# Reading a nanobody interface: which side chains suit this target?

The target is a DUF1330 domain-containing protein from Alphaproteobacteria, and the sequence shown may be only one domain of it. The binder is a nanobody. Structures and binding changes alike are computed by a prediction model; nothing here is measured.

Target sequence: MAAYMLVSAKIYNPNQFAEYGKKMEQLIKIYSGEYLAKGSISDILEGYFDKSRKILIAKYPTLEQIHDMWNSEEYKKIKKIRKDVADVDVIIIDGIDS

Starting binder sequence: EVQLAESGGGLVEPGGSLRLSCAASGRTDSIQVMGWGRQAPGKQRELVATIYSRGTLEYVDSVKGRFTISRDNAKNTVYLQMNSLKPEDTAVYYCNARFFDDDGEYAESWGQGTQVTVSS

A model of the two together, with the target as the first chain:
């Protein structure tokens, strides 16, 4: 059953955050993840959202695998790259069965 | 930068067992994920078992309950215990490692393969 990681980031230092992004893309590939969507909010159709934030959606084979990646020593190193350069919110959700 | 050497293949009767081993060498401290794939004649290679850096295991449905992947980090070795083997499991089995290369980019290595033949 697939699982999804959703990221919302308000970026203060675009060059350093891009460095984080490049390494994160590689780690996601290692963990059999794939990007489904990445970029700016195209439109807000209802409700409040901060349109300045960048959104990323990644699909993984399982929830447990996302947790394995998140708690890995390599992710701990990569996460330091984004310290103090962005406000980042990350959630994970289970996919609908199949 | 990562070299993989498989062993343990052979000929076995249906219902039998084999244990495959894979020793990694080279830049082994860069390895993040290891696994086993297989390629049957005329088919594409498929990953069948994976062990992630913190021990999470993943299997394709066709081998769940019959195959077990495990790892000995001290030896940089992964194993595939294959039980209740079926003729459909006949394939060349390849060890797989996913790692970061010297430039910090995603890289993947496959071993030379070891033949597993299940015949009655």
């Amino acid at each position: 059953m697939a699982a999804y990681m959703l990221v919302s980031a308000k970026i203060y230092n675009p060059n350093q955050f891009a460095e984080y992004g490049k390494k994160m893309e590689q780690l996601i590939k290692i963990y059999s993840g794939e990007y489904l969507a990445k970029g700016s909010i195209s439109d807000i159709l209802e409700g409040y959202f901060d349109k300045s934030r960048k959104i990323l959606i990644a699909k993984y084979p399982t929830l447990e695998q996302i947790h394995d990646m998140w708690n890995s020593e390599e992710y701990k190193k990569i996460k330091k790259i984004r310290k103090d350069v962005a406000d980042v919110d990350v959630i994970i959700i289970d996919g609908i069965d199949s | 930068e990562v070299q993989l050497a498989e062993s343990g293949g052979g000929l076995v009767e249906p219902g039998g067992s084999l244990r495959l081993s894979c020793a990694a060498s080279g830049r082994t401290d860069s390895i993040q994920v290891m696994g086993w794939g297989r390629q049957a004649p005329g088919k594409q290679r498929e990953l069948v078992a994976t062990i992630y850096s913190r021990g999470t295991l993943e299997y394709v449905d066709s081998v769940k309950g019959r195959f077990t992947i495990s790892r000995d980090n001290a030896k940089n070795t992964v194993y595939l215990q294959m039980n209740s083997l079926k003729p459909e499991d006949t394939a060349v089995y390849y060890c797989n490692a996913r790692f970061f290369d010297d430039d910090g980019e995603y890289a993947e290595s496959w071993g030379q393969g070891t033949q597993v033949t299940v015949s009655s």

Residues are numbered sequentially along each chain as shown, not by an antibody numbering scheme.

The site on the target is mostly helical. Gln26, Lys29, Ile30 and Tyr31 lie on one stretch, with Ser32 in the loop just after. Glu64, Gln65, Asp68, Asn71 and Glu74 form a second stretch, with Thr62 and Ser72 in loops. The surface therefore mixes a greasy spot at Ile30 with several acidic side chains. The binder reaches it with three loops: CDR1 (Gln32, Val33), CDR2 (residues 52 to 58) and CDR3 (residues 98 to 106).

Each variant below is compared with the parent, meaning the best design so far. A variant becomes the new parent only if it is predicted to bind more tightly.

1. Problem: The first mutation is V33Y, in CDR1. In the parent, the binder's Val33 packs against the target's Ile30. Does a large aromatic side chain do better there? Solution: No; the calculation shows a large predicted loss, and the parent is kept. The model finds no placement of Tyr33 it can trust, so no new contacts can be read. Tyrosine is much bigger than valine, and the space near Ile30 may be too small for it.

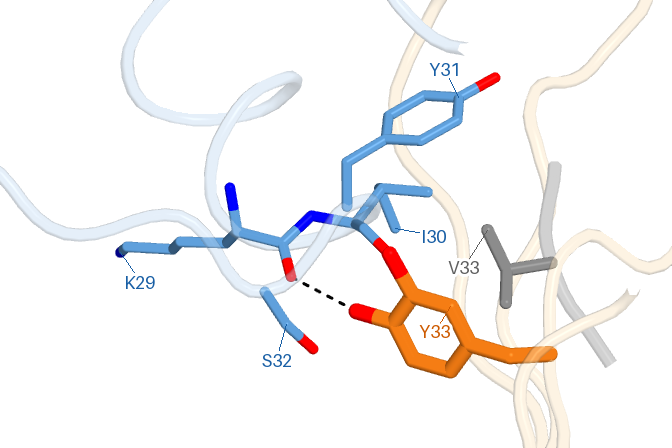
Close-up of V33Y, with the old side chain in gray, the new one in orange and the target's Lys29, Ile30, Tyr31 and Ser32 in blue. Throughout, dashed lines are the polar contacts of just the one model drawn; the description keeps to bonds found in a majority of the models.

2. Problem: T56H changes CDR2. The binder's Thr56 packs on the target's Glu64 and Asp68, and it hydrogen-bonds to Asp68 through both its backbone and its side chain. Can histidine take over? Solution: The variant is strongly disfavored by the calculation, and the parent stands. The predicted complex is too uncertain to show what His56 touches. Histidine is larger than threonine, and the extra bulk may not be tolerated.

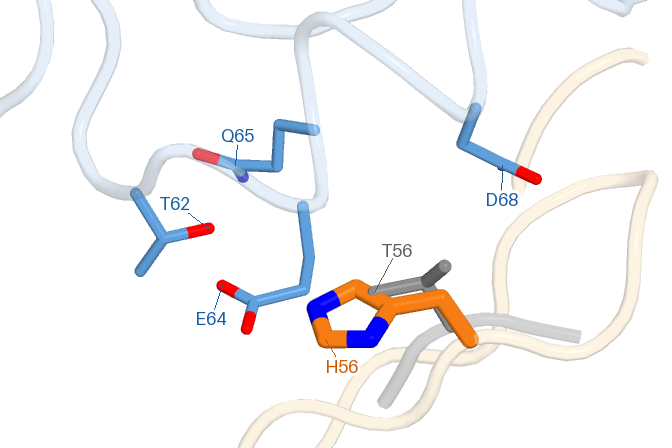
Close-up of T56H beside the target's Thr62, Glu64, Gln65 and Asp68.

3. Problem: T56L tests the same position with a greasy side chain. Thr56 still has its packing on Glu64 and Asp68 and its hydrogen bonds to Asp68. Is packing alone enough? Solution: Predicted binding is greatly reduced, so the parent does not change. Again there is no reliable pose from which to read contacts. Leucine is bulkier than threonine and cannot hydrogen-bond through its side chain, which plausibly hurts next to an acid.

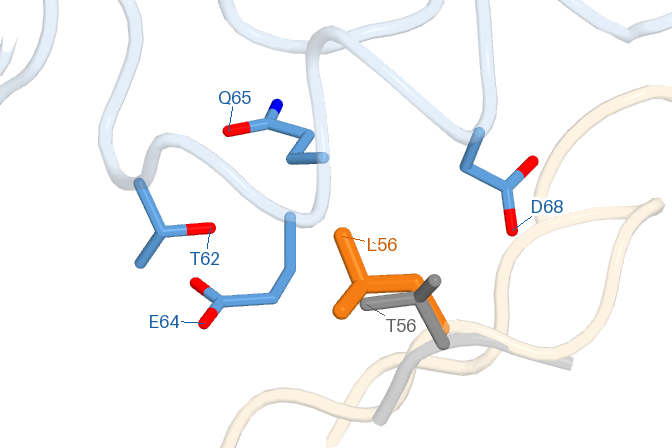
Close-up of T56L, laid onto the parent's pose, with the target's Thr62, Glu64, Gln65 and Asp68.

4. Problem: G104S adds a small polar side chain in CDR3. The binder's Gly104 only grazes the target's Gln26. Does serine gain anything? Solution: This variant is predicted to bind more weakly, a plain loss rather than a drastic one, and it is set aside. Ser104 makes only slight contact, with Lys23 and Gln26. These contacts do not explain the loss.

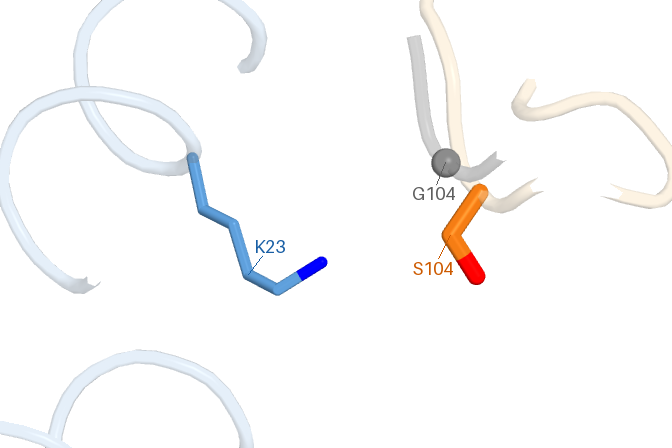
Close-up of G104S beside the target's Lys23.

5. Problem: T56N returns to Thr56, which packs on Glu64 and Asp68 and hydrogen-bonds to Asp68. Asparagine is polar and can also hydrogen-bond. Is that sufficient? Solution: Apparently not: there is a large predicted loss, and the parent remains. The model cannot place the variant with confidence. Since asparagine is polar too, hydrogen-bonding ability alone does not seem to be what matters; its somewhat larger size may count against it.

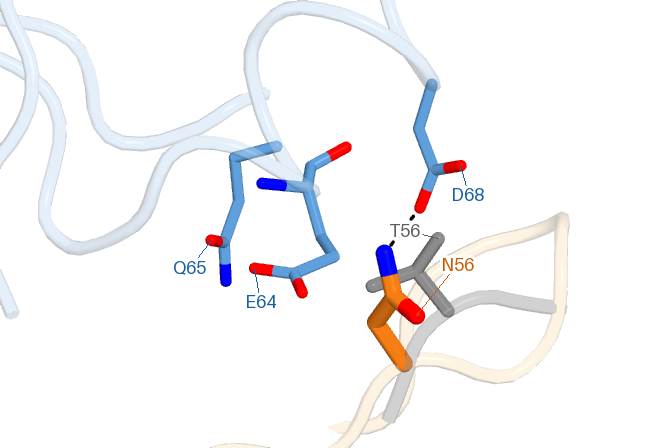
Close-up of T56N with the target's Glu64, Gln65 and Asp68.

6. Problem: F100L trims an aromatic side chain in CDR3. The binder's Phe100 packs on the target's Gln26, Leu27, Ile30 and Glu74. What happens with a smaller, still greasy residue? Solution: Predicted binding is improved, and this variant becomes the parent. Leu100 keeps its packing on Gln26, Ile30 and Glu74 but gives up Leu27, while the binder's Glu58 gains a hydrogen bond to Gln65. Leucine may simply fit better beside Ile30, though the contact list does not prove it.

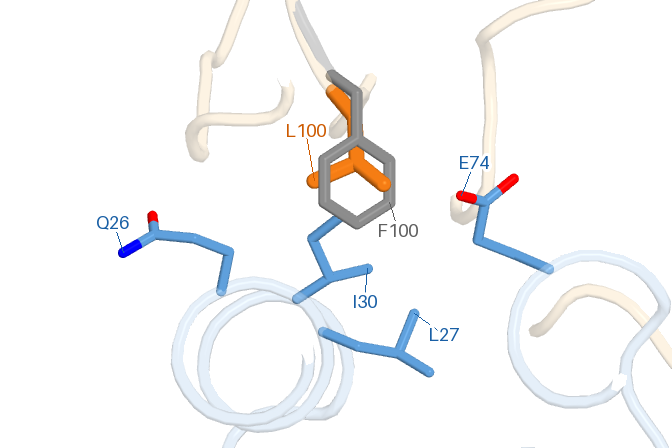
Close-up of F100L with the target's Gln26, Leu27, Ile30 and Glu74.

7. Problem: With Leu100 in place, G55F puts a large ring in CDR2. Gly55 has no side chain, and its backbone hydrogen-bonds to the target's Asp68. Is there room for more? Solution: The calculation disfavors the variant heavily, and the parent is retained. No dependable pose emerges for Phe55. The likely problem is size: a bulky ring replaces a residue with no side chain, right where the backbone meets Asp68.

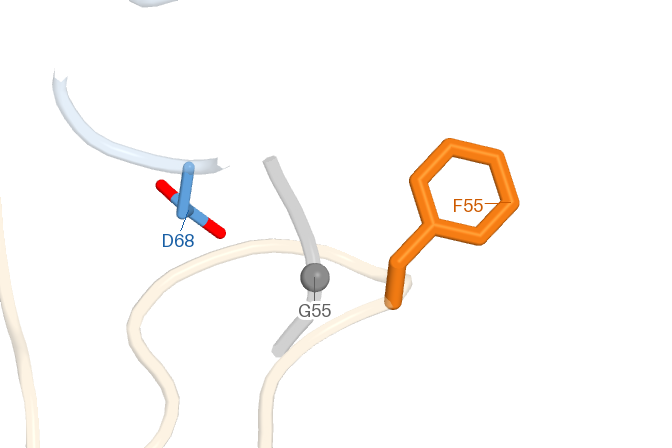
Close-up of G55F, laid onto the parent's pose, with the target's Asp68.

8. Problem: L100H revisits CDR3. Leu100 packs on Gln26, Ile30 and Glu74. Would histidine, which can hydrogen-bond, make better use of the nearby acid? Solution: Predicted binding falls sharply, so Leu100 stays. His100 does form a hydrogen bond to Glu74, and it packs on Leu27, Ile30 and Glu74, but Glu58 loses its hydrogen bond to Gln65. Histidine is more polar than leucine, which probably suits the surroundings of Ile30 less well.

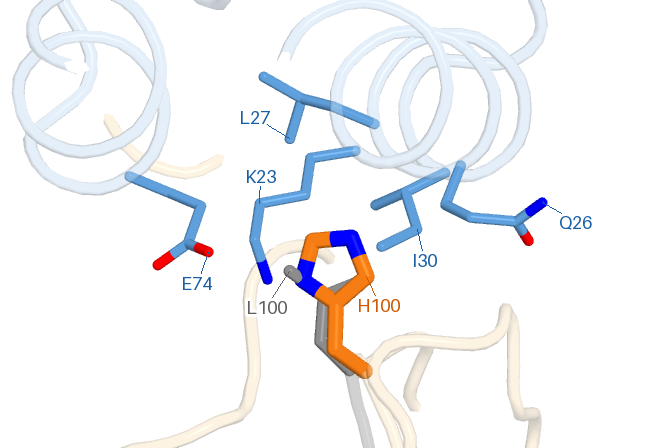
Close-up of L100H with the target's Lys23, Gln26, Leu27, Ile30 and Glu74.

9. Problem: S53G removes a side chain from CDR2. The binder's Ser53 hydrogen-bonds through its side chain to the target's Tyr31 and Asp68, and through its backbone to Asp68. Is the side chain needed? Solution: The result is a predicted loss of moderate size, and the parent is unchanged. Gly53 keeps only the backbone hydrogen bond to Asp68. With no side chain, glycine cannot make the other two, and their absence probably contributes.

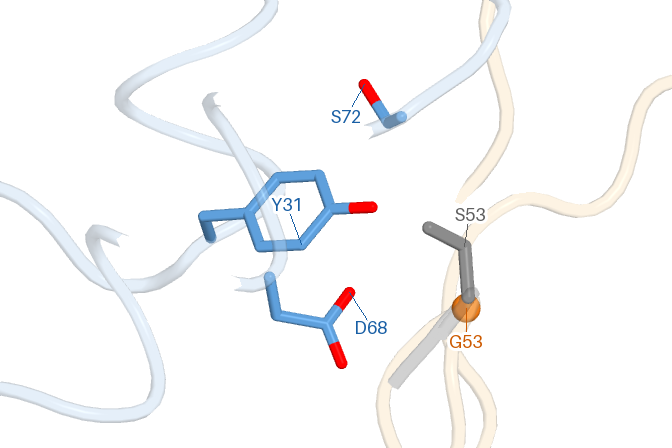
Close-up of S53G beside the target's Tyr31, Asp68 and Ser72.

10. Problem: Y52E places an acid in CDR2. The binder's Tyr52 packs on the target's Tyr31, Gln65 and Asp68, and hydrogen-bonds to Ser32 and Gln65. Can glutamate replace it? Solution: A large predicted loss follows, and Tyr52 is kept. The model does not commit to a pose, so the new contacts are unknown. A charged side chain is probably a poor stand-in for one that does so much packing.

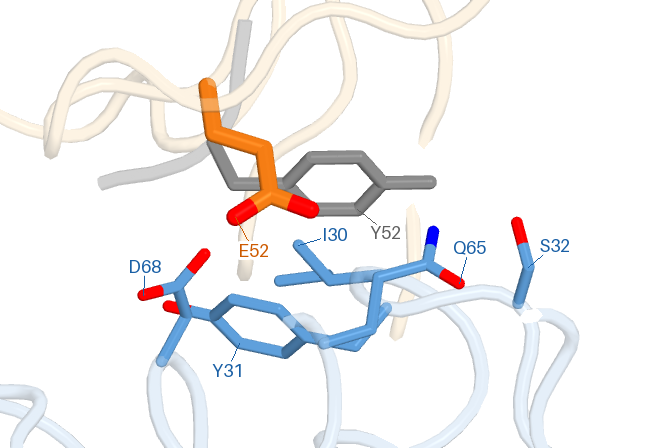
Close-up of Y52E with the target's Ile30, Tyr31, Ser32, Gln65 and Asp68.

11. Problem: Y52R tries the opposite charge at Tyr52, whose packing on Tyr31, Gln65 and Asp68 and hydrogen bonds to Ser32 and Gln65 are at stake. Does a positive charge near Asp68 help? Solution: It does not: the variant is predicted to bind far more weakly, and the parent holds. Here too the pose is unreliable. As both signs of charge fail, charge itself, rather than repulsion from Asp68, seems ill suited to this position.

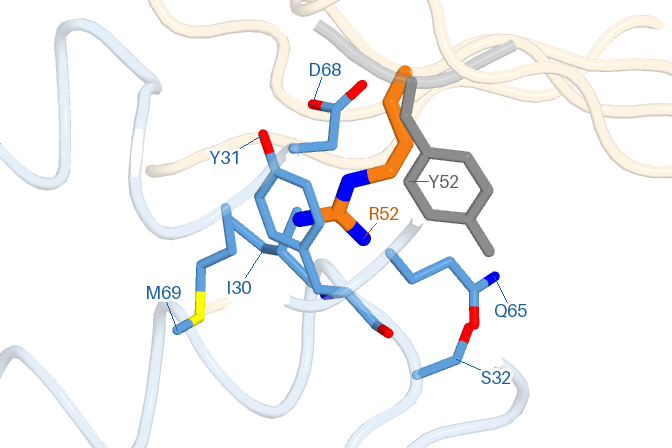
Close-up of Y52R, laid onto the parent's pose, with the target's Ile30, Tyr31, Ser32, Gln65, Asp68 and Met69.

12. Problem: Y52L swaps the same tyrosine for a greasy, non-aromatic residue. Tyr52's packing could survive, but its hydrogen bonds to Ser32 and Gln65 could not. How much does that cost? Solution: Predicted binding is essentially unchanged, so the variant is not carried forward. Leu52 still packs on Tyr31, Gln65 and Asp68. Elsewhere, Glu58 gains a hydrogen bond to Thr62, and Glu105 packs on Gln26. Retained greasy packing may offset the lost hydrogen bonds.

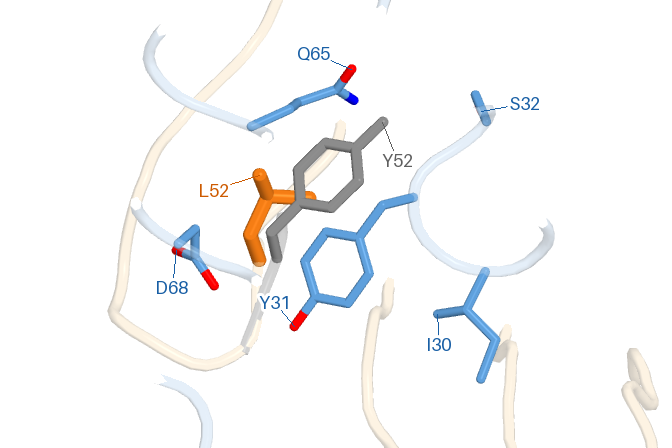
Close-up of Y52L with the target's Ile30, Tyr31, Ser32, Gln65 and Asp68.

13. Problem: R54M removes a positive charge from CDR2. The binder's Arg54 packs on the target's Asp68, Asn71 and Ser72, and its backbone hydrogen-bonds to Asp68. Is the charge useful beside that acid? Solution: The mutation is favored by the calculation, and Met54 joins Leu100 in the new parent. Met54 keeps every contact of Arg54. Nearby, Tyr52 loses its hydrogen bond to Ser32, and Ser53 loses its side-chain hydrogen bonds to Tyr31 and Asp68. The contacts therefore do not explain the gain; they suggest only that the charge is dispensable.

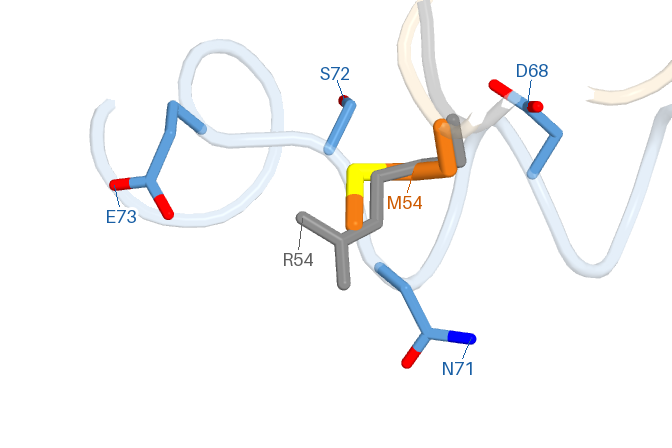
Close-up of R54M with the target's Asp68, Asn71, Ser72 and Glu73.

14. Problem: S53A comes back to Ser53, which in this parent touches the target only through its backbone hydrogen bond to Asp68. Does removing the hydroxyl matter now? Solution: The calculation sees no real difference, and serine stays. Ala53 makes the same backbone hydrogen bond. That is reasonable, since the serine side chain had no hydrogen bond left to lose.

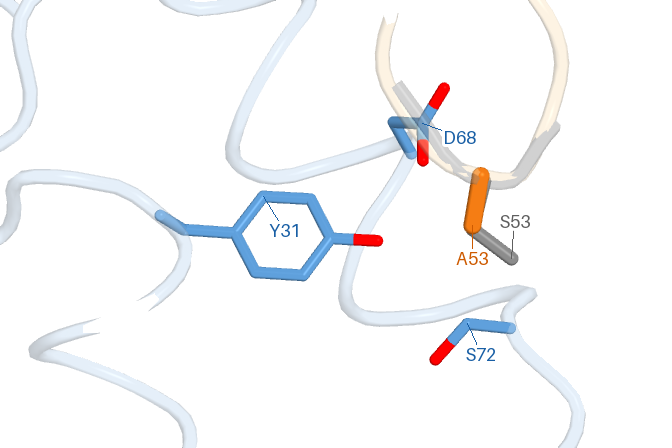
Close-up of S53A with the target's Tyr31, Asp68 and Ser72.

15. Problem: Y52F keeps the ring and drops the hydroxyl. Tyr52 now packs on Tyr31, Gln65 and Asp68 and hydrogen-bonds to Gln65 alone. Is that last hydrogen bond worth keeping? Solution: The variant is predicted to bind more tightly, and it becomes the parent. Phe52 preserves all the packing without the hydrogen bond. Glu58 trades its hydrogen bond to Gln65 for one to Thr62, and now packs on Gln65. A less polar ring may suit this packed position better.

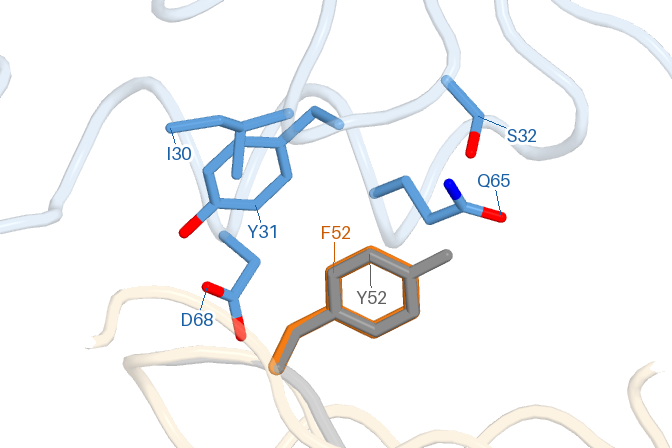
Close-up of Y52F with the target's Ile30, Tyr31, Ser32, Gln65 and Asp68.

16. Problem: L100S shrinks Leu100, which packs on Gln26, Ile30 and Glu74, to a small polar residue. Can the interface spare that bulk? Solution: There is a plain predicted loss, and Leu100 remains. Ser100 has only a faint contact with Ile30. Val33 gains packing on Tyr31, but Glu105 loses its packing on Gln26. Serine is probably too small and too polar to fill leucine's role.

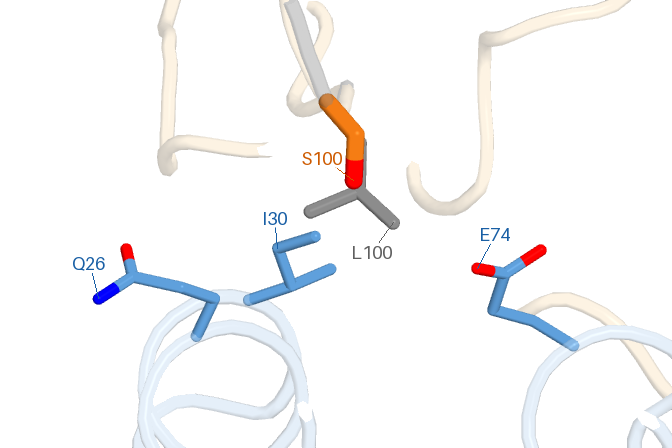
Close-up of L100S with the target's Gln26, Ile30 and Glu74.

The overall best design is the last parent, which carries Y52F/R54M/F100L. Its computed interface is confident, and it shows a large predicted gain over the starting binder.

Final binder sequence: EVQLAESGGGLVEPGGSLRLSCAASGRTDSIQVMGWGRQAPGKQRELVATIFSMGTLEYVDSVKGRFTISRDNAKNTVYLQMNSLKPEDTAVYYCNARFLDDDGEYAESWGQGTQVTVSS

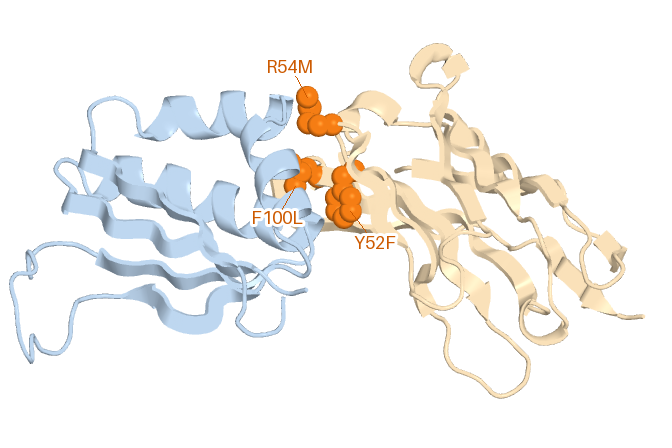
The whole final complex, with the target in pale blue, the binder in pale orange and the side chains that differ from the start as orange spheres.

What does this target want from a binder? The predictions favor a medium-sized greasy side chain at position 100, against Ile30: leucine improves on phenylalanine, while serine and histidine both lose. At position 52, they favor an uncharged side chain that packs on Tyr31, Gln65 and Asp68. Phenylalanine improves on tyrosine, leucine roughly matches tyrosine, and either charge is costly.

Around Asp68, backbone hydrogen bonds from residues 53 to 56 recur, and the predictions favor leaving the compact residues there alone. Thr56 tolerates none of its three replacements, and Gly55 does not accept phenylalanine. At 53, serine's side chain seems to matter only while it hydrogen-bonds to the target; glycine costs binding in one parent, whereas alanine is neutral in a later one. At 54, methionine is preferred to arginine, for reasons the contacts leave open.

Val33 and Gly104 are best kept on present evidence, though each was tested with only one replacement. Gln32, Arg98 and Tyr106 also touch the target but were never varied, so their importance remains open. The things to avoid are bulk at 33, 55 and 56, charge at 52, and polar replacements at 100.